Minibinder design review: a polyketide cyclase/dehydrase target

The target was a polyketide cyclase/dehydrase superfamily protein from Actinomycetes.

Target sequence: MSSTETFRVDATTEIRADPAAVFAYVSDLTRSGDWSPECLGGEWSEGEPSAVGSVFTAHNHREPDVVAWAPVVRGDWTTQCEVVESVAPRVFSWAMRTKDGRAQESVWSFTVEPTAGGVTLTHAFWMGELTEGMRGILHGMSDAEVKKFLDDWSDKIDGDMRQSLVRIKAALETAS

Starting binder: SEFYAALFFLFFQYEGFSKEEQKRILRNLVEFMAEKGMEDDEVYEILENLKDDLGLTDEEVEELFEEFKRLK

Folding the sequences together gives this model.
Amino acid sequence: MSSTETFRVDATTEIRADPAAVFAYVSDLTRSGDWSPECLGGEWSEGEPSAVGSVFTAHNHREPDVVAWAPVVRGDWTTQCEVVESVAPRVFSWAMRTKDGRAQESVWSFTVEPTAGGVTLTHAFWMGELTEGMRGILHGMSDAEVKKFLDDWSDKIDGDMRQSLVRIKAALETAS
Amino acid sequence: SEFYAALFFLFFQYEGFSKEEQKRILRNLVEFMAEKGMEDDEVYEILENLKDDLGLTDEEVEELFEEFKRLK
């Protein structure tokens, strides 16, 4: 019942491609290694690929100097991602899972809106209610430090999303 | 600060990591605290506070603290 967003970032691009082709590309997360700055790709590990309730295991990489927190959360790691929305050719969303299979309120999405010349593609991330531990960490920071941290996090996500959208656009427009 | 940002992201991602990845990330945190020149009692208190939030055993906390002291 935690539907309150604590944090949201989105970015948008225009793509001269068919809505169905755009949706097919972005909803096949095994192709995310083509466009994601951190995801190298992965495999579907549960359910029908791209269907609601399906799970893919993503293989990720982060260099130690790309963000302030990279010295700790860096290198290679895997994540499980559960598809929570899949309405072709309009919307595809997935939630990060805990290791024991619980879907978290950390959700990535693509939204495809048809236009006269192709589509508007929106990529978004949102996070719901913080855990008690995370809130405790923020309480250890001044208001100015919290604002700077959230701004830095938003900037990192926005940069990654814009890079992803550039690559997605290039791939889809080259193929058409 | 950089430390609090790193600690926040450890919490944010921790439950999604495998056991081996969790161990590696916690050692990275210890390395980070050592590089920042943090005091022994401050580090021990941080690790003890993490124990309940991240489900660490007393043994795991002691191992991490010994690693911190080794890196100083």

All structures were computer models, and the effects on binding were predicted from them rather than measured.

The first variant combined S18R and Q22Y on the binder, and predicted affinity fell sharply. Loop residue S18 had made no lasting contact, and Q22 on helix 2 had only brushed target K99. The variant could not be placed reliably on the target, and those sparse contacts did not explain why.

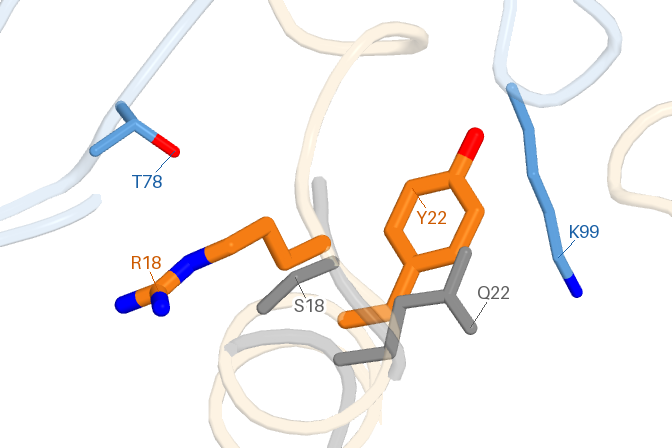
S18R and Q22Y near target T78 and K99, with old side chains gray, new ones orange and target residues blue. The close-ups each come from a single predicted structure, whose polar contacts are dashed; the text goes by what most predictions agree on, which may be fewer bonds.

A6V with E15L, both on binder helix 1, brought a large predicted loss. A6 had rested against target W69 and V72, while E15 had touched target T98, shared a backbone hydrogen bond with K99 and formed a salt bridge with R102. No dependable binding geometry emerged. Valine may have crowded the small site, or leucine's lack of charge may have been responsible.

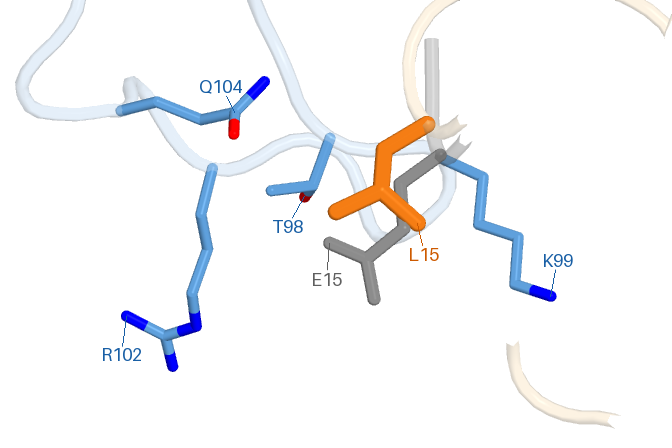
E15L beside target T98, K99 and R102.

The single swap F8Y sent predicted affinity far below the parent's. Binder F8 had reached from helix 1 into a pocket of target L130, M134, L138, F149 and W153. The variant's placement was uncertain, but the added hydroxyl was plausibly costly to bury among such nonpolar residues.

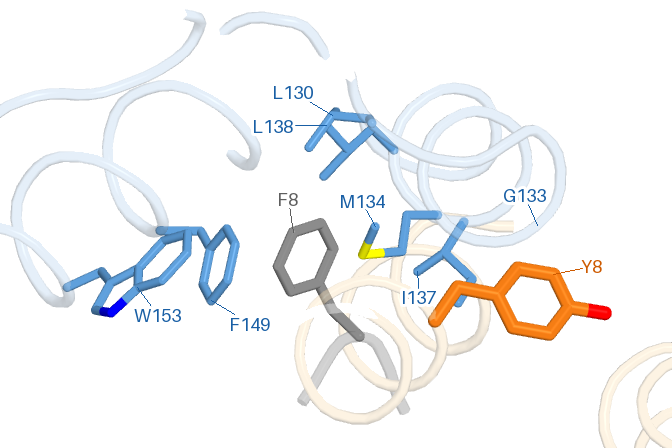
F8Y laid onto the parent's pose, among target L130, M134, L138, F149 and W153.

On binder helix 2, E21Q and R24H together produced a steep predicted loss. E21 had leaned on target W77 and hydrogen-bonded to the backbone of T78, and R24 had bonded to the target backbone at R74 and D76. Neutral glutamine and shorter histidine might have weakened this network, though the modelled complex was too uncertain to tell.

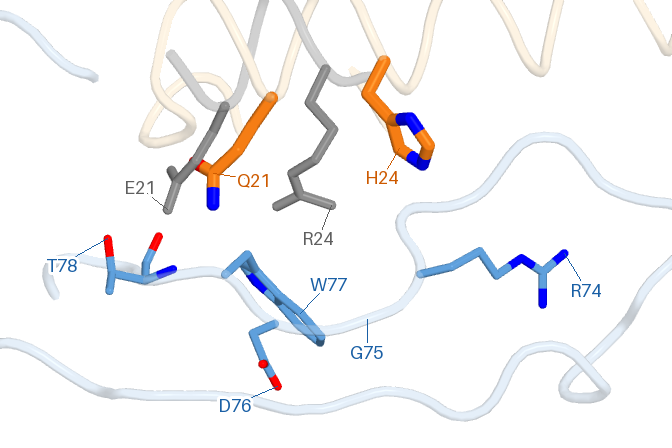
E21Q and R24H along target R74, D76, W77 and T78.

Predicted affinity also dropped heavily when F12Y accompanied E21Q. Binder F12, on helix 1, had nestled against target S106, M127, M134 and W153. The variant found no convincing placement. A hydroxyl may have suited this mostly nonpolar site poorly, but E21Q was shared with the previous variant and could have contributed to both losses.

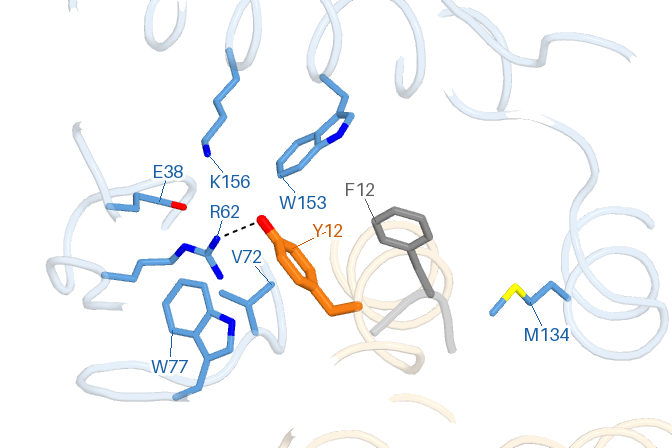
F12Y near target R62, W77, M134 and W153.

A5L with F11Y left predicted affinity essentially unchanged, so the starting design remained the parent. On binder helix 1, L5 met target F149 as alanine had, and Y11 added target M134 to the existing contacts with G133 and I137. Binder L10 also reached target V72. The larger side chains appeared to fit, but extra contact brought no evident benefit.

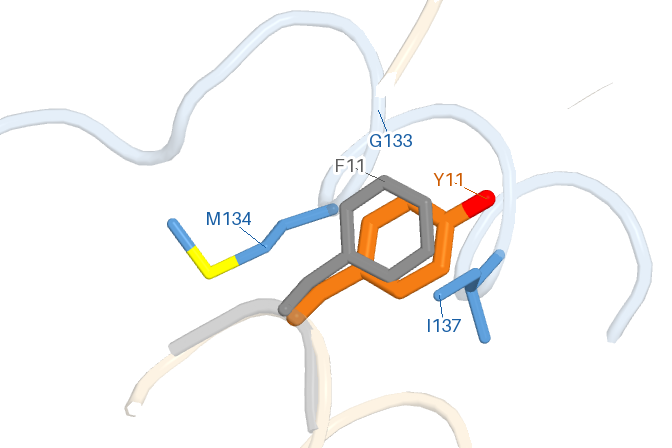
F11Y against target G133, M134 and I137.

Pairing A5Y with F17N gave a predicted loss. Binder Y5 extended beyond target F149 to W69 and M141, but in the binder's loop, N17 only grazed target W77, which F17 had lain against. Binder Y4 and Q13 picked up contacts, while A6 lost target W69 and R24 lost its bond to the target R74 backbone. Either the missing loop ring or the bulk at position 5 could have been the cause.

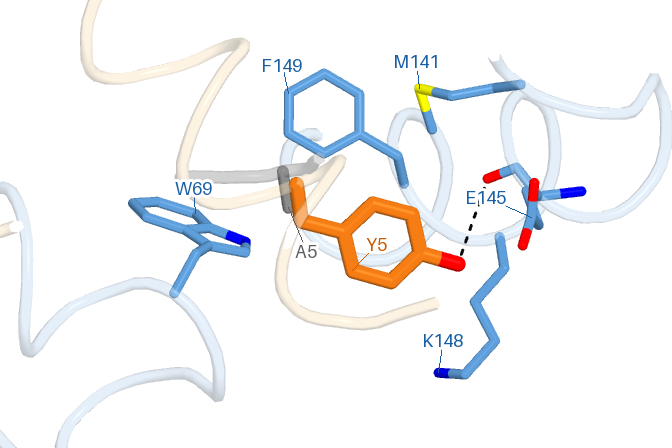
A5Y among target W69, M141 and F149.

Y4M made no appreciable difference to predicted affinity and was not kept. Near the start of binder helix 1, methionine covered target I137 and M141 just as tyrosine had, suggesting that a nonpolar side chain could serve here without a ring or hydroxyl.

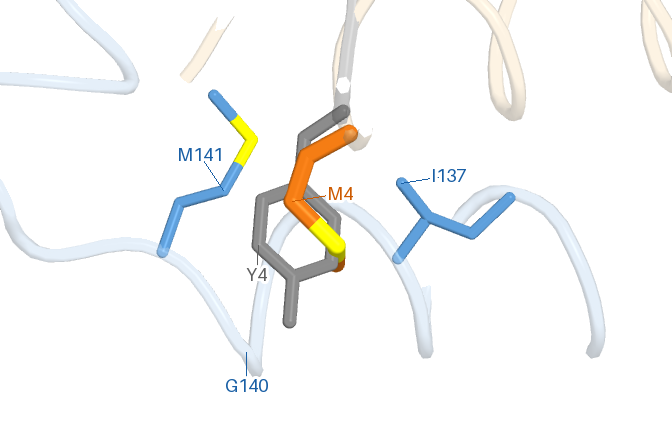
Y4M beside target I137, G140 and M141.

F9M with N49Y yielded a large predicted gain and became the new parent. On binder helix 1, M9 retained the phenylalanine's contacts with target W69, F149 and W153. On helix 3, where N49 had made no persistent contact, Y49 lay against target I137 and hydrogen-bonded to the backbone of G133. Recruiting another helix was a plausible explanation, but flexible methionine may also have fitted its aromatic neighbors better, and neither swap was tried alone.

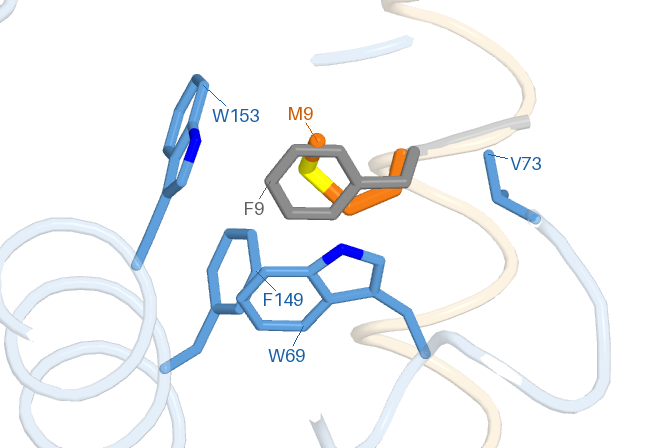
F9M among target W69, V73, F149 and W153.

With A6K added to this parent, predicted affinity fell a long way. Lysine kept the contacts with target W69 and V72, reached P71 and hydrogen-bonded to the backbone of A68. Binder S1 and Y4 also gained contacts, but F32 came away from target P71 and V72, and binder Q22 from target K99. The long side chain probably displaced F32. A need for a small residue here would also fit the earlier variant containing A6V.

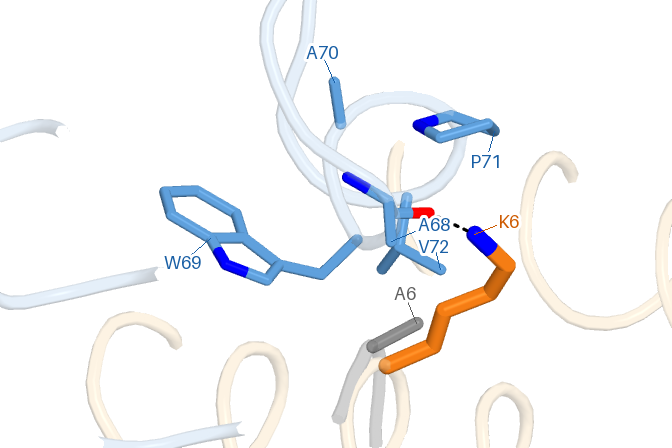
A6K beside target A68, W69, P71 and V72.

Predicted affinity rose with G16Q, and the swap was carried forward. At the end of binder helix 1, glycine had only skimmed the target around T78, R97 to K99, and Q104. Glutamine settled against target M96 and hydrogen-bonded to Q104, although binder Q22 lost its packing against target K99. The side chain seemed to fill vacant space while giving its amide a polar partner.

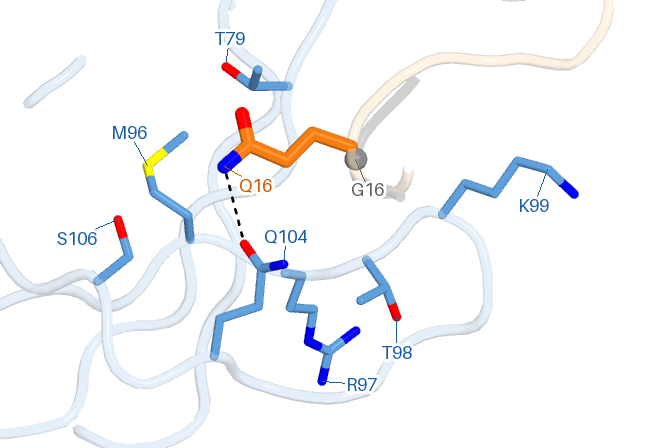
G16Q near target M96, T98, K99 and Q104.

A large predicted loss followed from F8H and R24K. Binder H8 stayed in the nonpolar pocket but lost target W153, and K24 failed to reproduce arginine's hydrogen bonds to the target backbone at R74 and D76. New contacts from binder F11 and I25 did not compensate. Either swap could have mattered, since histidine, like tyrosine, brought polarity into the pocket, and lysine lacked arginine's broad hydrogen-bonding group.

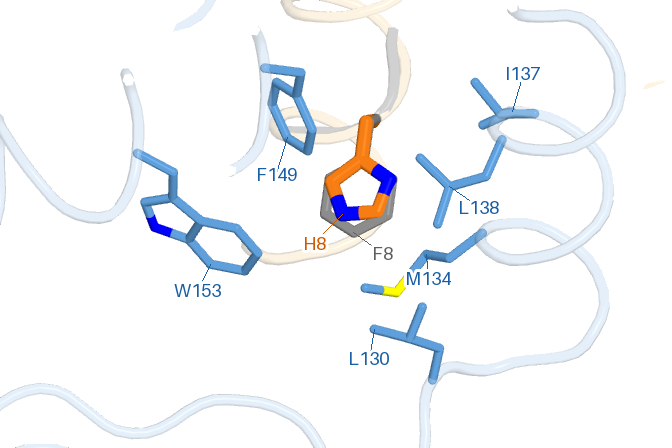
F8H among target L130, M134, L138, F149 and W153.

The variant with E15K and E21A fell far short of the parent in predicted affinity. It had no trustworthy bound model, so only the old contacts offered clues. Lysine put a positive charge where binder E15 had paired with target R102, and alanine removed the side chain that had engaged target W77 and the T78 backbone. Repulsion and lost hydrogen bonding were both plausible.

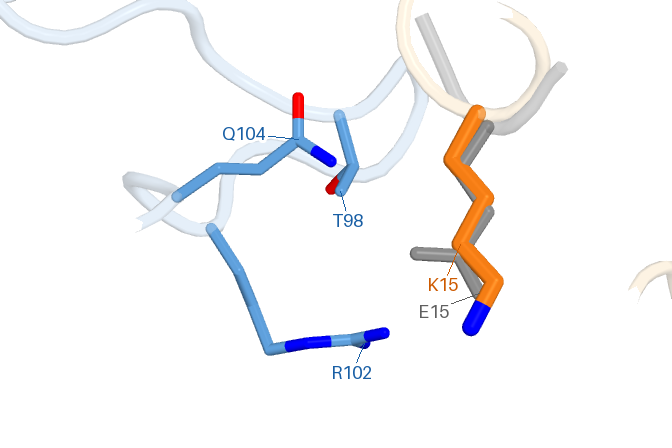
E15K near target T98, R102 and Q104.

Q13M and D53H together delivered a predicted gain, and both joined the parent. On binder helix 1, position 13 traded a hydrogen bond to target R62 for nonpolar contact with V73 and W77. On helix 3, H53 rested against target E132 and G133, where aspartate had scarcely reached G133. Binder L10 also met target V72. Closer packing at either site could have accounted for the gain.

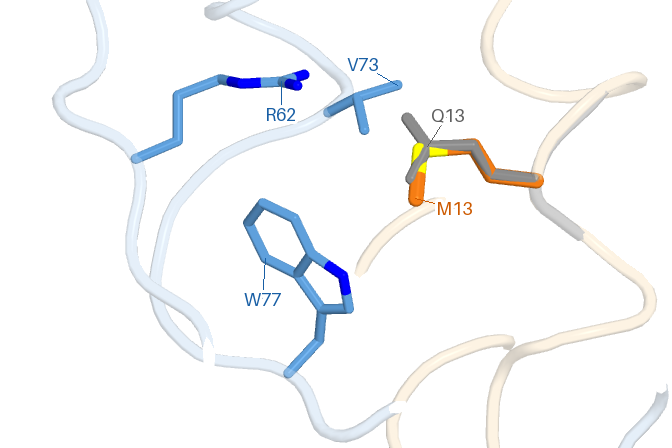
Q13M beside target R62, V73 and W77.

Under F11M and L29G, predicted affinity fell, and the parent was retained. Binder M11 preserved the contacts with target G133 and I137, whereas G29 on helix 2 gave up most of leucine's contact with target V72. Glycine may have left a gap and loosened the helix, though losing the ring at position 11 could also have contributed.

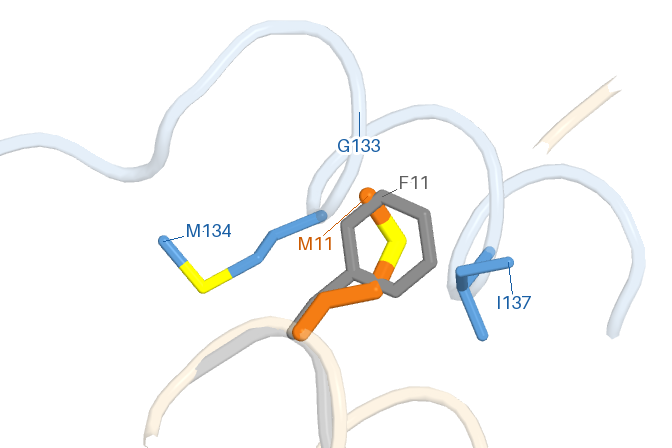
F11M against target G133, M134 and I137.

The best design overall carried F9M, Q13M, G16Q, N49Y and D53H. It had a confidently modelled interface and showed a large predicted gain over the start.

Final binder: SEFYAALFMLFFMYEQFSKEEQKRILRNLVEFMAEKGMEDDEVYEILEYLKDHLGLTDEEVEELFEEFKRLK

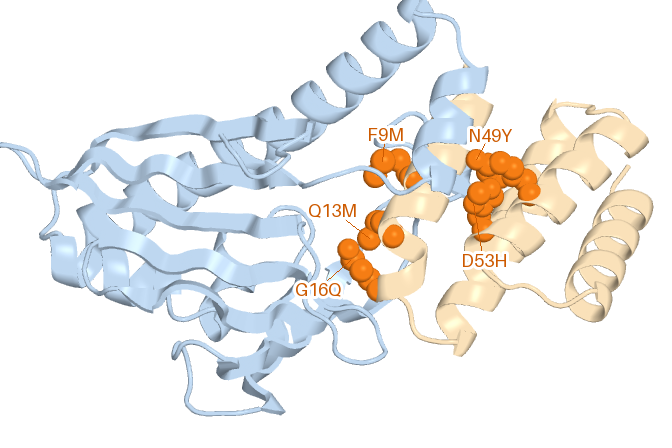
The final complex, with the target pale blue, the binder pale orange and side chains changed from the start as orange spheres.

The predictions favored a nonpolar face on binder helix 1, with F8 and F12 against the target surface around M134 and W153, and a small A6 beside target W69 and V72. Binder positions 4, 5 and 11 tolerated methionine, leucine and tyrosine, respectively. Glutamine at binder position 16, reaching target M96 and Q104, was the only predicted gain traced to a single swap. The others each paired a methionine, at 9 or 13, with a ring on helix 3, Y49 or H53, near target G133.

Around that core, the favored designs kept hydrophobic binder residues on the target's loop and short helix, with F17 on target W77 and L29 and F32 on target V72. They also kept binder E15 opposite target R102, and binder E21 and R24 hydrogen-bonded to the target backbone, although none of these was changed alone. The predictions argued against polar rings at position 8 and a long, charged residue at position 6, and more tentatively against altering those charged contacts or trimming the hydrophobic side chains at 17 and 29.